Biochemist: The target is Migration and invasion enhancer 1 from Tephritidae: MENLNKISTAMGKSIQVDVEHCGLCAAHARQCRSLQKYIMNEQPDTDLVCRAGRRGSFEVVINGMLVHSKLQTQAFPSQDDILQRVKNVQAGLPPNYIKAENICTLM

The starting minibinder is: NEEEDFKSEEDLIEAMRNARNLMSEAESNPDGLKSKEDRKLYREYQRHFARAKRLYKEYKAAHQ

Here is the predicted structure of the unmutated complex.
């Protein structure tokens, strides 16, 4: 029996991350490439795609849910925060799930 | 630094691809070139592409 297990890594089991970033700035493309390498090294089954879009954008969408917006926050996301959201989805949780003990005390 | 220009061959290739994709999206979208702002942005994409292409040719000539 010929074993085709090696092709299983091409199956569509990965989490899909879509990043729209400013298409007029090399720094935004580099940031997306850096995030892509970090996330995919930590979670090999995650597919992260960088796409040029609106000026000033860096918009991270995980499985169709927007989890970070540079257009709104005026900041790039923390790479560790994005990684945690990917891990949440892999565990069957919403991307924005935060355990109570992991939140900075608000009051 | 987010404002720095191209730092590598990969940056130049990406810039040409990104600018071309943005121009193509605007051309194929019925609303993509309606406003003066959209057409001005399209010209910015064209200039970005031309600059990246010129620098890429210079890079390749220097590194054959």
């Amino acid at each position: 029996m010929e074993n085709l297990n090696k092709i299983s890594t091409a199956m569509g089991k990965s989490i899909q991350v879509d990043v729209e970033h400013c298409g007029l700035c090399a720094a935004h493309a580099r940031q997306c490439r850096s995030l892509q390498k970090y996330i995919m090294n930590e979670q090999p089954d995650t597919d992260l795609v960088c796409r040029a879009g609106r000026r000033g954008s860096f918009e991270v969408v995980i499985n169709g849910m927007l989890v970070h917006s540079k257009l709104q926050t005026q900041a790039f996301p923390s790479q560790d925060d994005i990684l945690q959201r990917v891990k949440n989805v892999q565990a069957g949780l919403p991307p924005n799930y935060i355990k109570a003990e992991n939140i900075c005390t608000l009051m | 630094n987010e404002e720095e220009d191209f730092k590598s061959e990969e940056d130049l290739i990406e810039a040409m691809r990104n600018a071309r994709n943005l121009m193509s999206e605007a051309e194929s979208n019925p609303d993509g070139l309606k406003s003066k702002e959209d057409r001005k942005l399209y010209r910015e994409y064209q200039r970005h592409f031309a600059r990246a292409k010129r620098l890429y040719k210079e890079y390749k000539a220097a590194h054959q």

All structures and binding effects here are computed predictions, not experimental measurements.

What does L to Y at binder position 22 do in the first round?

Structural biologist: Predicted affinity rises sharply, making this the incumbent. In the binder's first helix, L22 lay against target G23 and A52, whereas Y22 rests on G53. Binder Y45 now contacts G23 and A52 and hydrogen-bonds to the G23 backbone, so the gain may partly reflect a better-seated neighbor.

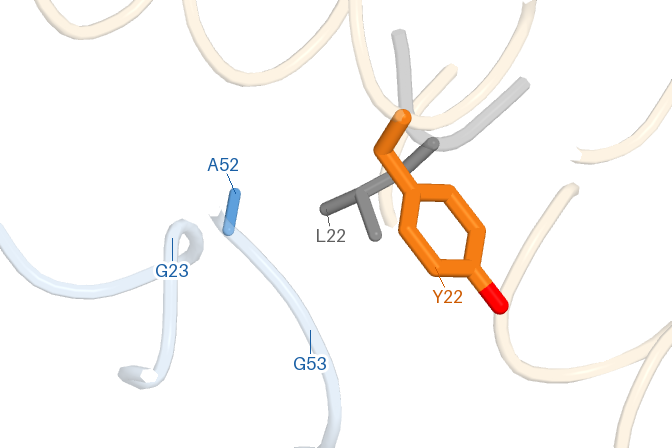
L to Y at position 22 near target G23, A52 and G53, with the old side chain gray, the new orange and target residues blue. Dashes in these pictures mark polar contacts in a single prediction; some don't hold up in repeat predictions, and the text doesn't count them.

Biochemist: Next, Y to F at position 22 with Y to L at position 45?

Structural biologist: Predicted affinity falls steeply, and no reliable binding arrangement emerges. Y45, in the second helix, had hydrogen-bonded to the backbone of target G23 and G53. Leucine's side chain cannot do that, though either substitution could be responsible.

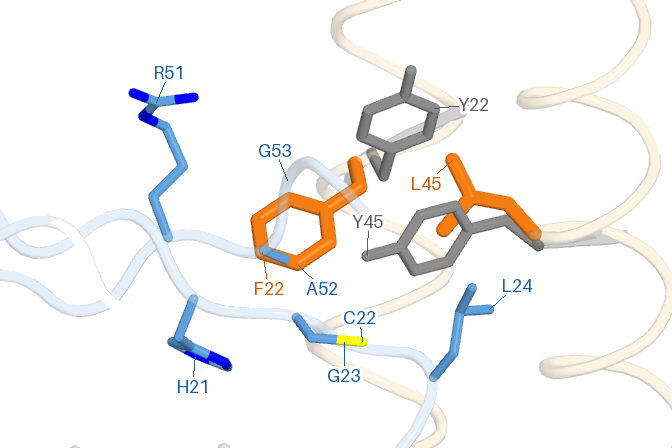
Y to F at position 22 and Y to L at position 45, overlaid on the earlier pose near target G23, L24 and G53.

Biochemist: And E to H at position 44?

Structural biologist: There is a large fall in predicted affinity, with no dependable pose. E44 lay against target L24 and formed a salt bridge with R55, which a mostly neutral histidine probably cannot replace.

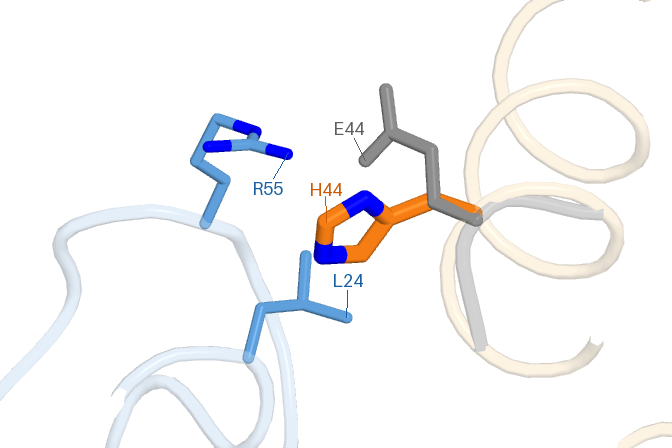
E to H at position 44, overlaid on the earlier pose beside target L24 and R55.

Biochemist: What about L to W at position 41?

Structural biologist: Predicted affinity falls heavily, and the binder's placement becomes uncertain. L41, in the second helix, touched target R54. Tryptophan may be too bulky there.

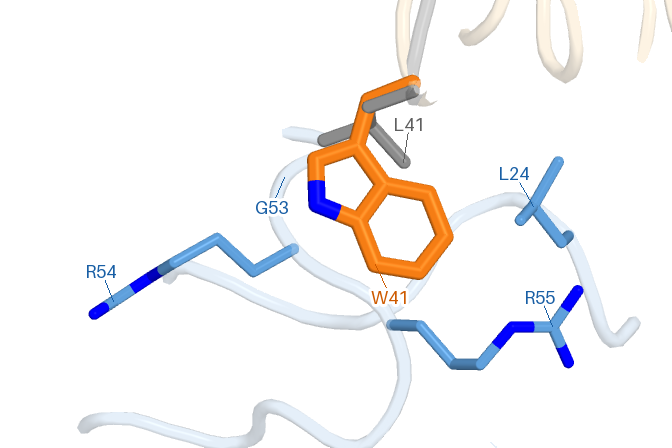
L to W at position 41 near target R54 and R55.

Biochemist: How do K to E at position 7 and E to Q at position 10 fare?

Structural biologist: Predicted affinity rises, and both carry forward. The loop residue K7 only grazed target R30, a like charge, while E7 lies against it and forms a salt bridge. E10 had no consistent contact by this stage, and Q10 leans on target R33. Either or both could help.

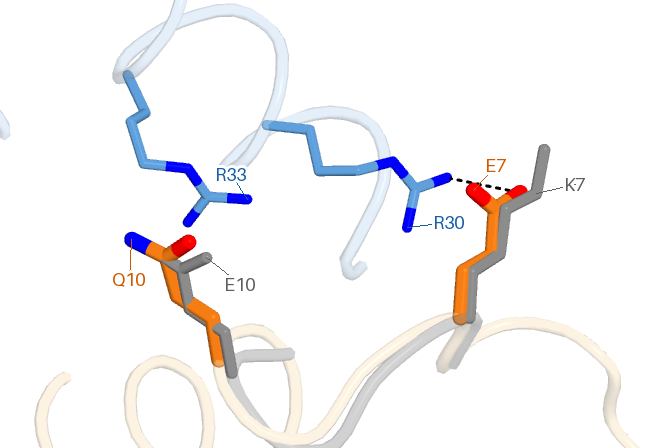
K to E at position 7 and E to Q at position 10 beside target R30 and R33.

Biochemist: Then Q to W at position 10 with N to G at position 18?

Structural biologist: The pair raises predicted affinity and becomes the incumbent. Q10 reached only target R33, but W10 spreads across A29, R30 and R33, and its broad ring plausibly suits arginine side chains. G18 gives up most of N18's contact with target A52, and binder D11 and E14 lose their salt bridges to R33. The tryptophan is not tested alone, so credit stays with the pair.

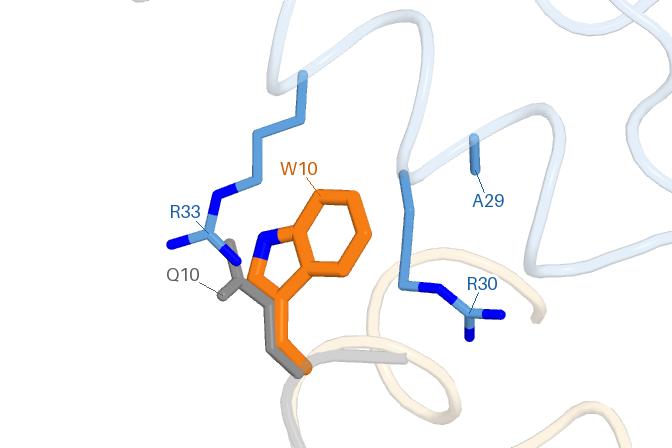
Q to W at position 10 beside target A29, R30 and R33.

Biochemist: What follows from F to M at position 6 and D to N at position 11?

Structural biologist: Predicted affinity falls a long way, without a trustworthy pose. F6 and D11 both touched target A26, and D11 formed a salt bridge with R30. Losing the ring, the charge or both could explain it.

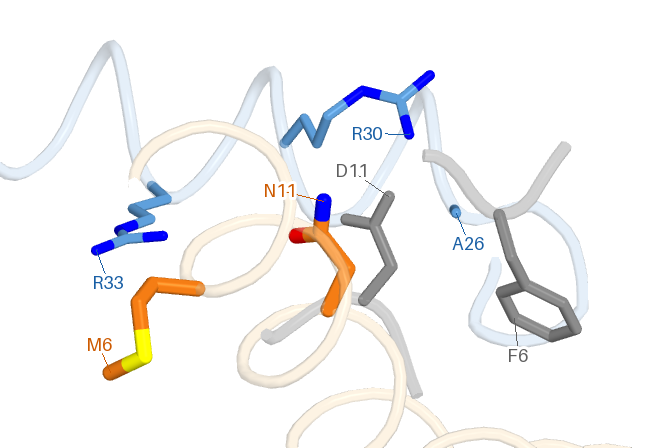
F to M at position 6 and D to N at position 11, overlaid on the earlier pose near target A26 and R30.

Biochemist: How about E to W at position 7?

Structural biologist: Predicted affinity falls. W7 finds no lasting contact to replace the salt bridge with target R30, and binder D5 loses its hold on C25 and A26. Charge seems more useful than bulk here.

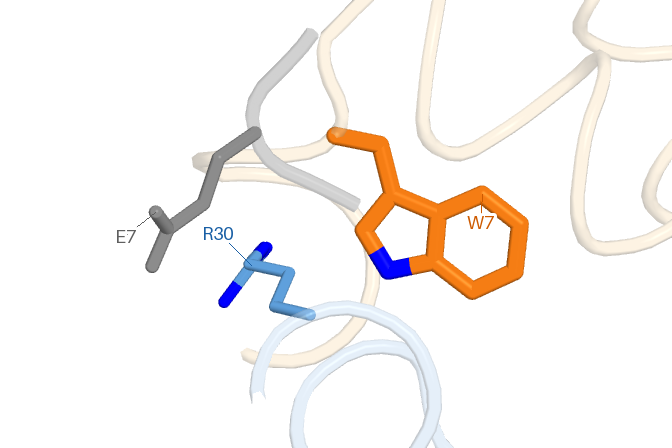
E to W at position 7 near target R30.

Biochemist: And D to V at position 11?

Structural biologist: This lowers predicted affinity. Valine still touches target A26 but loses R30, and binder D5 slips off C25 and A26. A new salt bridge from binder E7 to R33 apparently does not compensate.

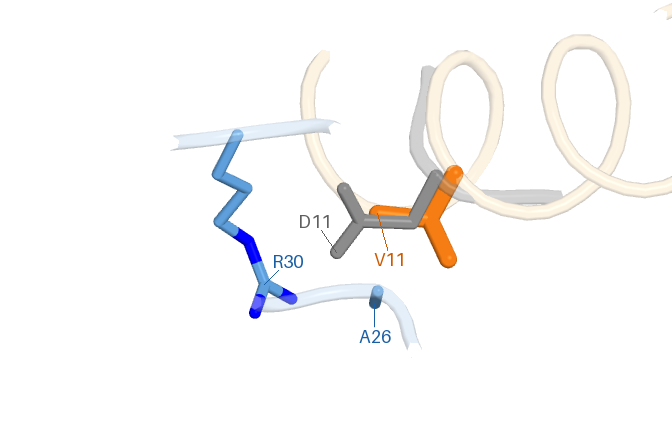
D to V at position 11 beside target A26 and R30.

Biochemist: What does a round with W to E at position 10 and Y to L at position 22 give?

Structural biologist: A steep fall in predicted affinity, and no convincing pose. Both substitutions restore starting residues, removing the rings that covered the target's helix and G53. That fits the earlier gains without separating the two effects.

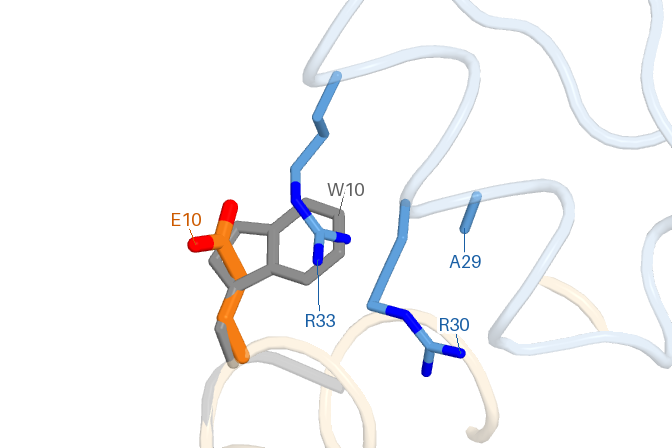
W to E at position 10 near target A29, R30 and R33.

Biochemist: Next, E to N at position 14 with Y to F at position 45?

Structural biologist: Predicted affinity falls. Either residue at 14 merely brushes target A29. F45 keeps the packing on target G23, L24, A52 and G53 but loses the backbone hydrogen bonds, while binder Y22 leaves G53 and L41 picks up R54. The missing hydroxyl is the likelier cause, though it is not isolated.

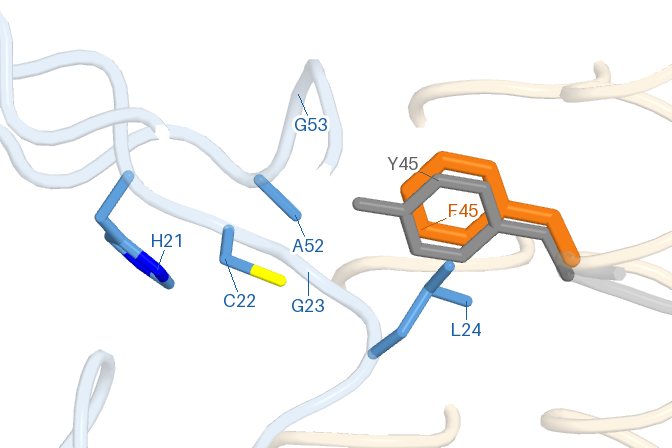
Y to F at position 45 beside target G23, L24, A52 and G53.

Biochemist: What of G to H at position 18 and H to M at position 48?

Structural biologist: Predicted affinity falls sharply, leaving the pose unresolved. H48 lay on target L24 and hydrogen-bonded to the G23 backbone, a bond methionine is ill suited to make. H18 might also crowd target A52.

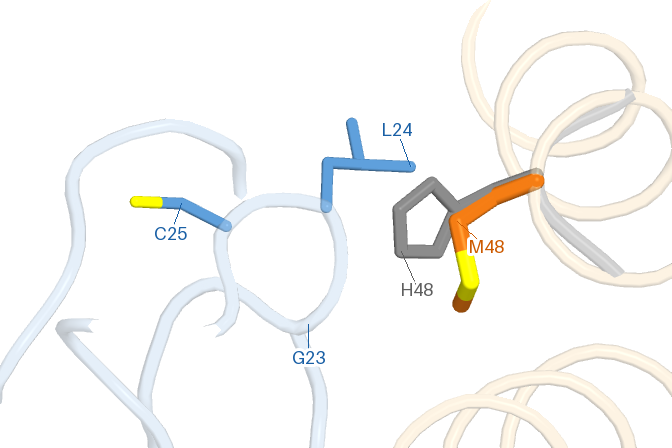
H to M at position 48, overlaid on the earlier pose near target G23 and L24.

Biochemist: And E to D at position 7 with Y to M at position 45?

Structural biologist: Again predicted affinity falls far, with no reliable pose. Aspartate keeps the charge but has less reach toward target R30, and methionine lacks the ring and hydroxyl that engaged G23 and G53. Every replacement of Y45 so far accompanies a loss, always alongside another substitution.

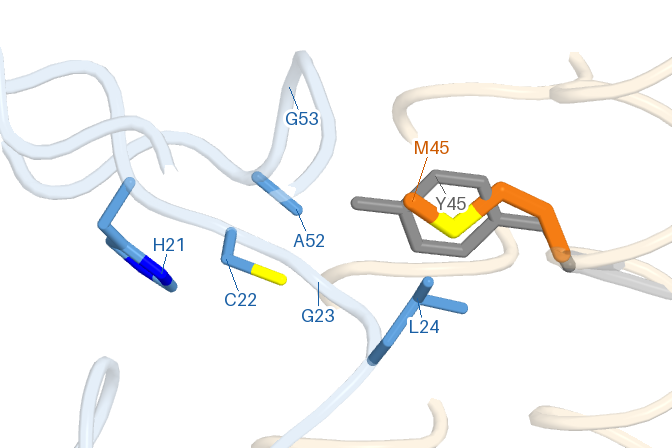
Y to M at position 45 near target G23, L24, A52 and G53.

Biochemist: What happens with D to G at position 11?

Structural biologist: The fall in predicted affinity is large. Glycine loses target R30 and scarcely reaches A26, and binder D5 and E7 also shed contacts. It may fare worse than valine because it gives up packing as well as charge, and can loosen the helix.

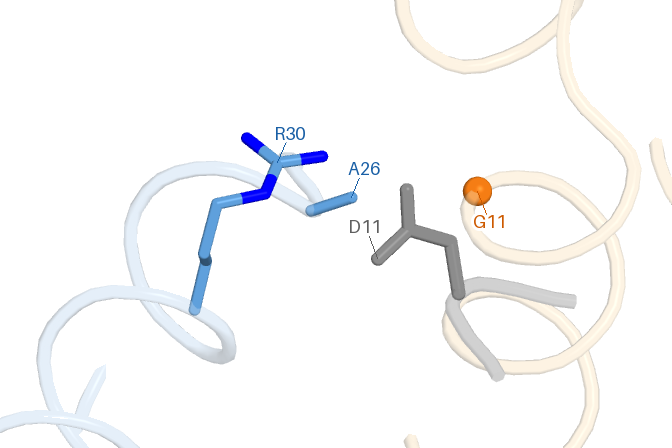
D to G at position 11 beside target A26 and R30.

Biochemist: How does D to E at position 5 compare?

Structural biologist: Predicted affinity is essentially unchanged, so the incumbent stays. In the binder's loop, D5 touched target C25 and A26 and hydrogen-bonded with A26 and R30, whereas E5 only skims the latter two. The contacts do not explain why this costs so little.

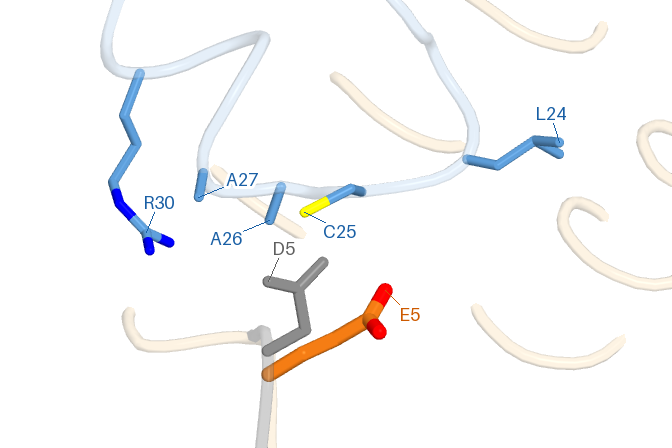
D to E at position 5 near target C25, A26 and R30.

Biochemist: And D to Q at position 5 with F to L at position 6?

Structural biologist: Predicted affinity falls. Q5 has no stable contact, L6 hardly reaches target A26, and binder E7 and D11 stop packing against R30, despite a new salt bridge from binder E2 to R55. The lost charge or lost ring may unsettle the loop.

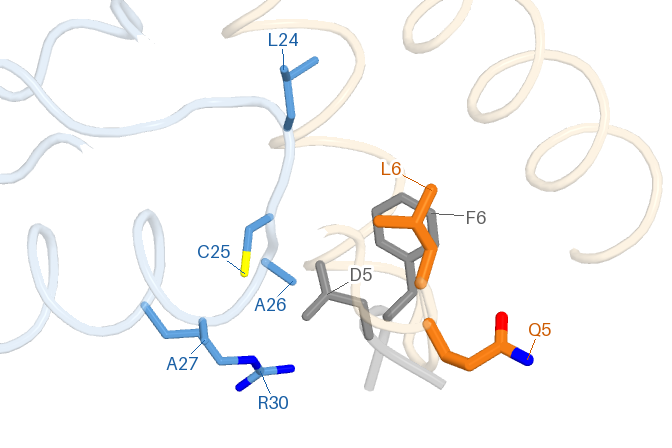
D to Q at position 5 and F to L at position 6 near target C25, A26 and R30.

Biochemist: Which design is best overall?

Structural biologist: The incumbent from round six, carrying E7, W10, G18 and Y22. Its interface is confidently modelled, and its predicted affinity is far above the starting design's: NEEEDFESEWDLIEAMRGARNYMSEAESNPDGLKSKEDRKLYREYQRHFARAKRLYKEYKAAHQ

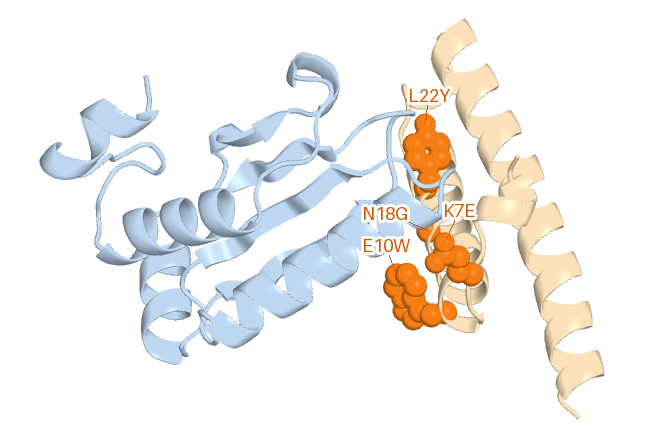
The final complex, with the target pale blue, the binder pale orange and side chains that differ from the start as orange spheres.

Biochemist: So what does this target want from a binder?

Structural biologist: Along the target's helix, the predictions favor acidic binder residues E7 and D11 facing R30, with W10 across A29, R30 and R33. F6 and an acid at position 5, either D or E, suit the region around A26.

At the target's loops, they favor binder Y22 on G53, E44 paired with R55, and Y45 and H48 packing on L24 while hydrogen-bonding to nearby glycine backbone. Support for positions 5, 6, 10, 45 and 48 rests largely on paired substitutions.

They disfavor removing the negative charge at binder position 7, 11 or 44, putting tryptophan at 41, and trading the hydrogen-bonding rings at 45 and 48 for purely hydrophobic side chains.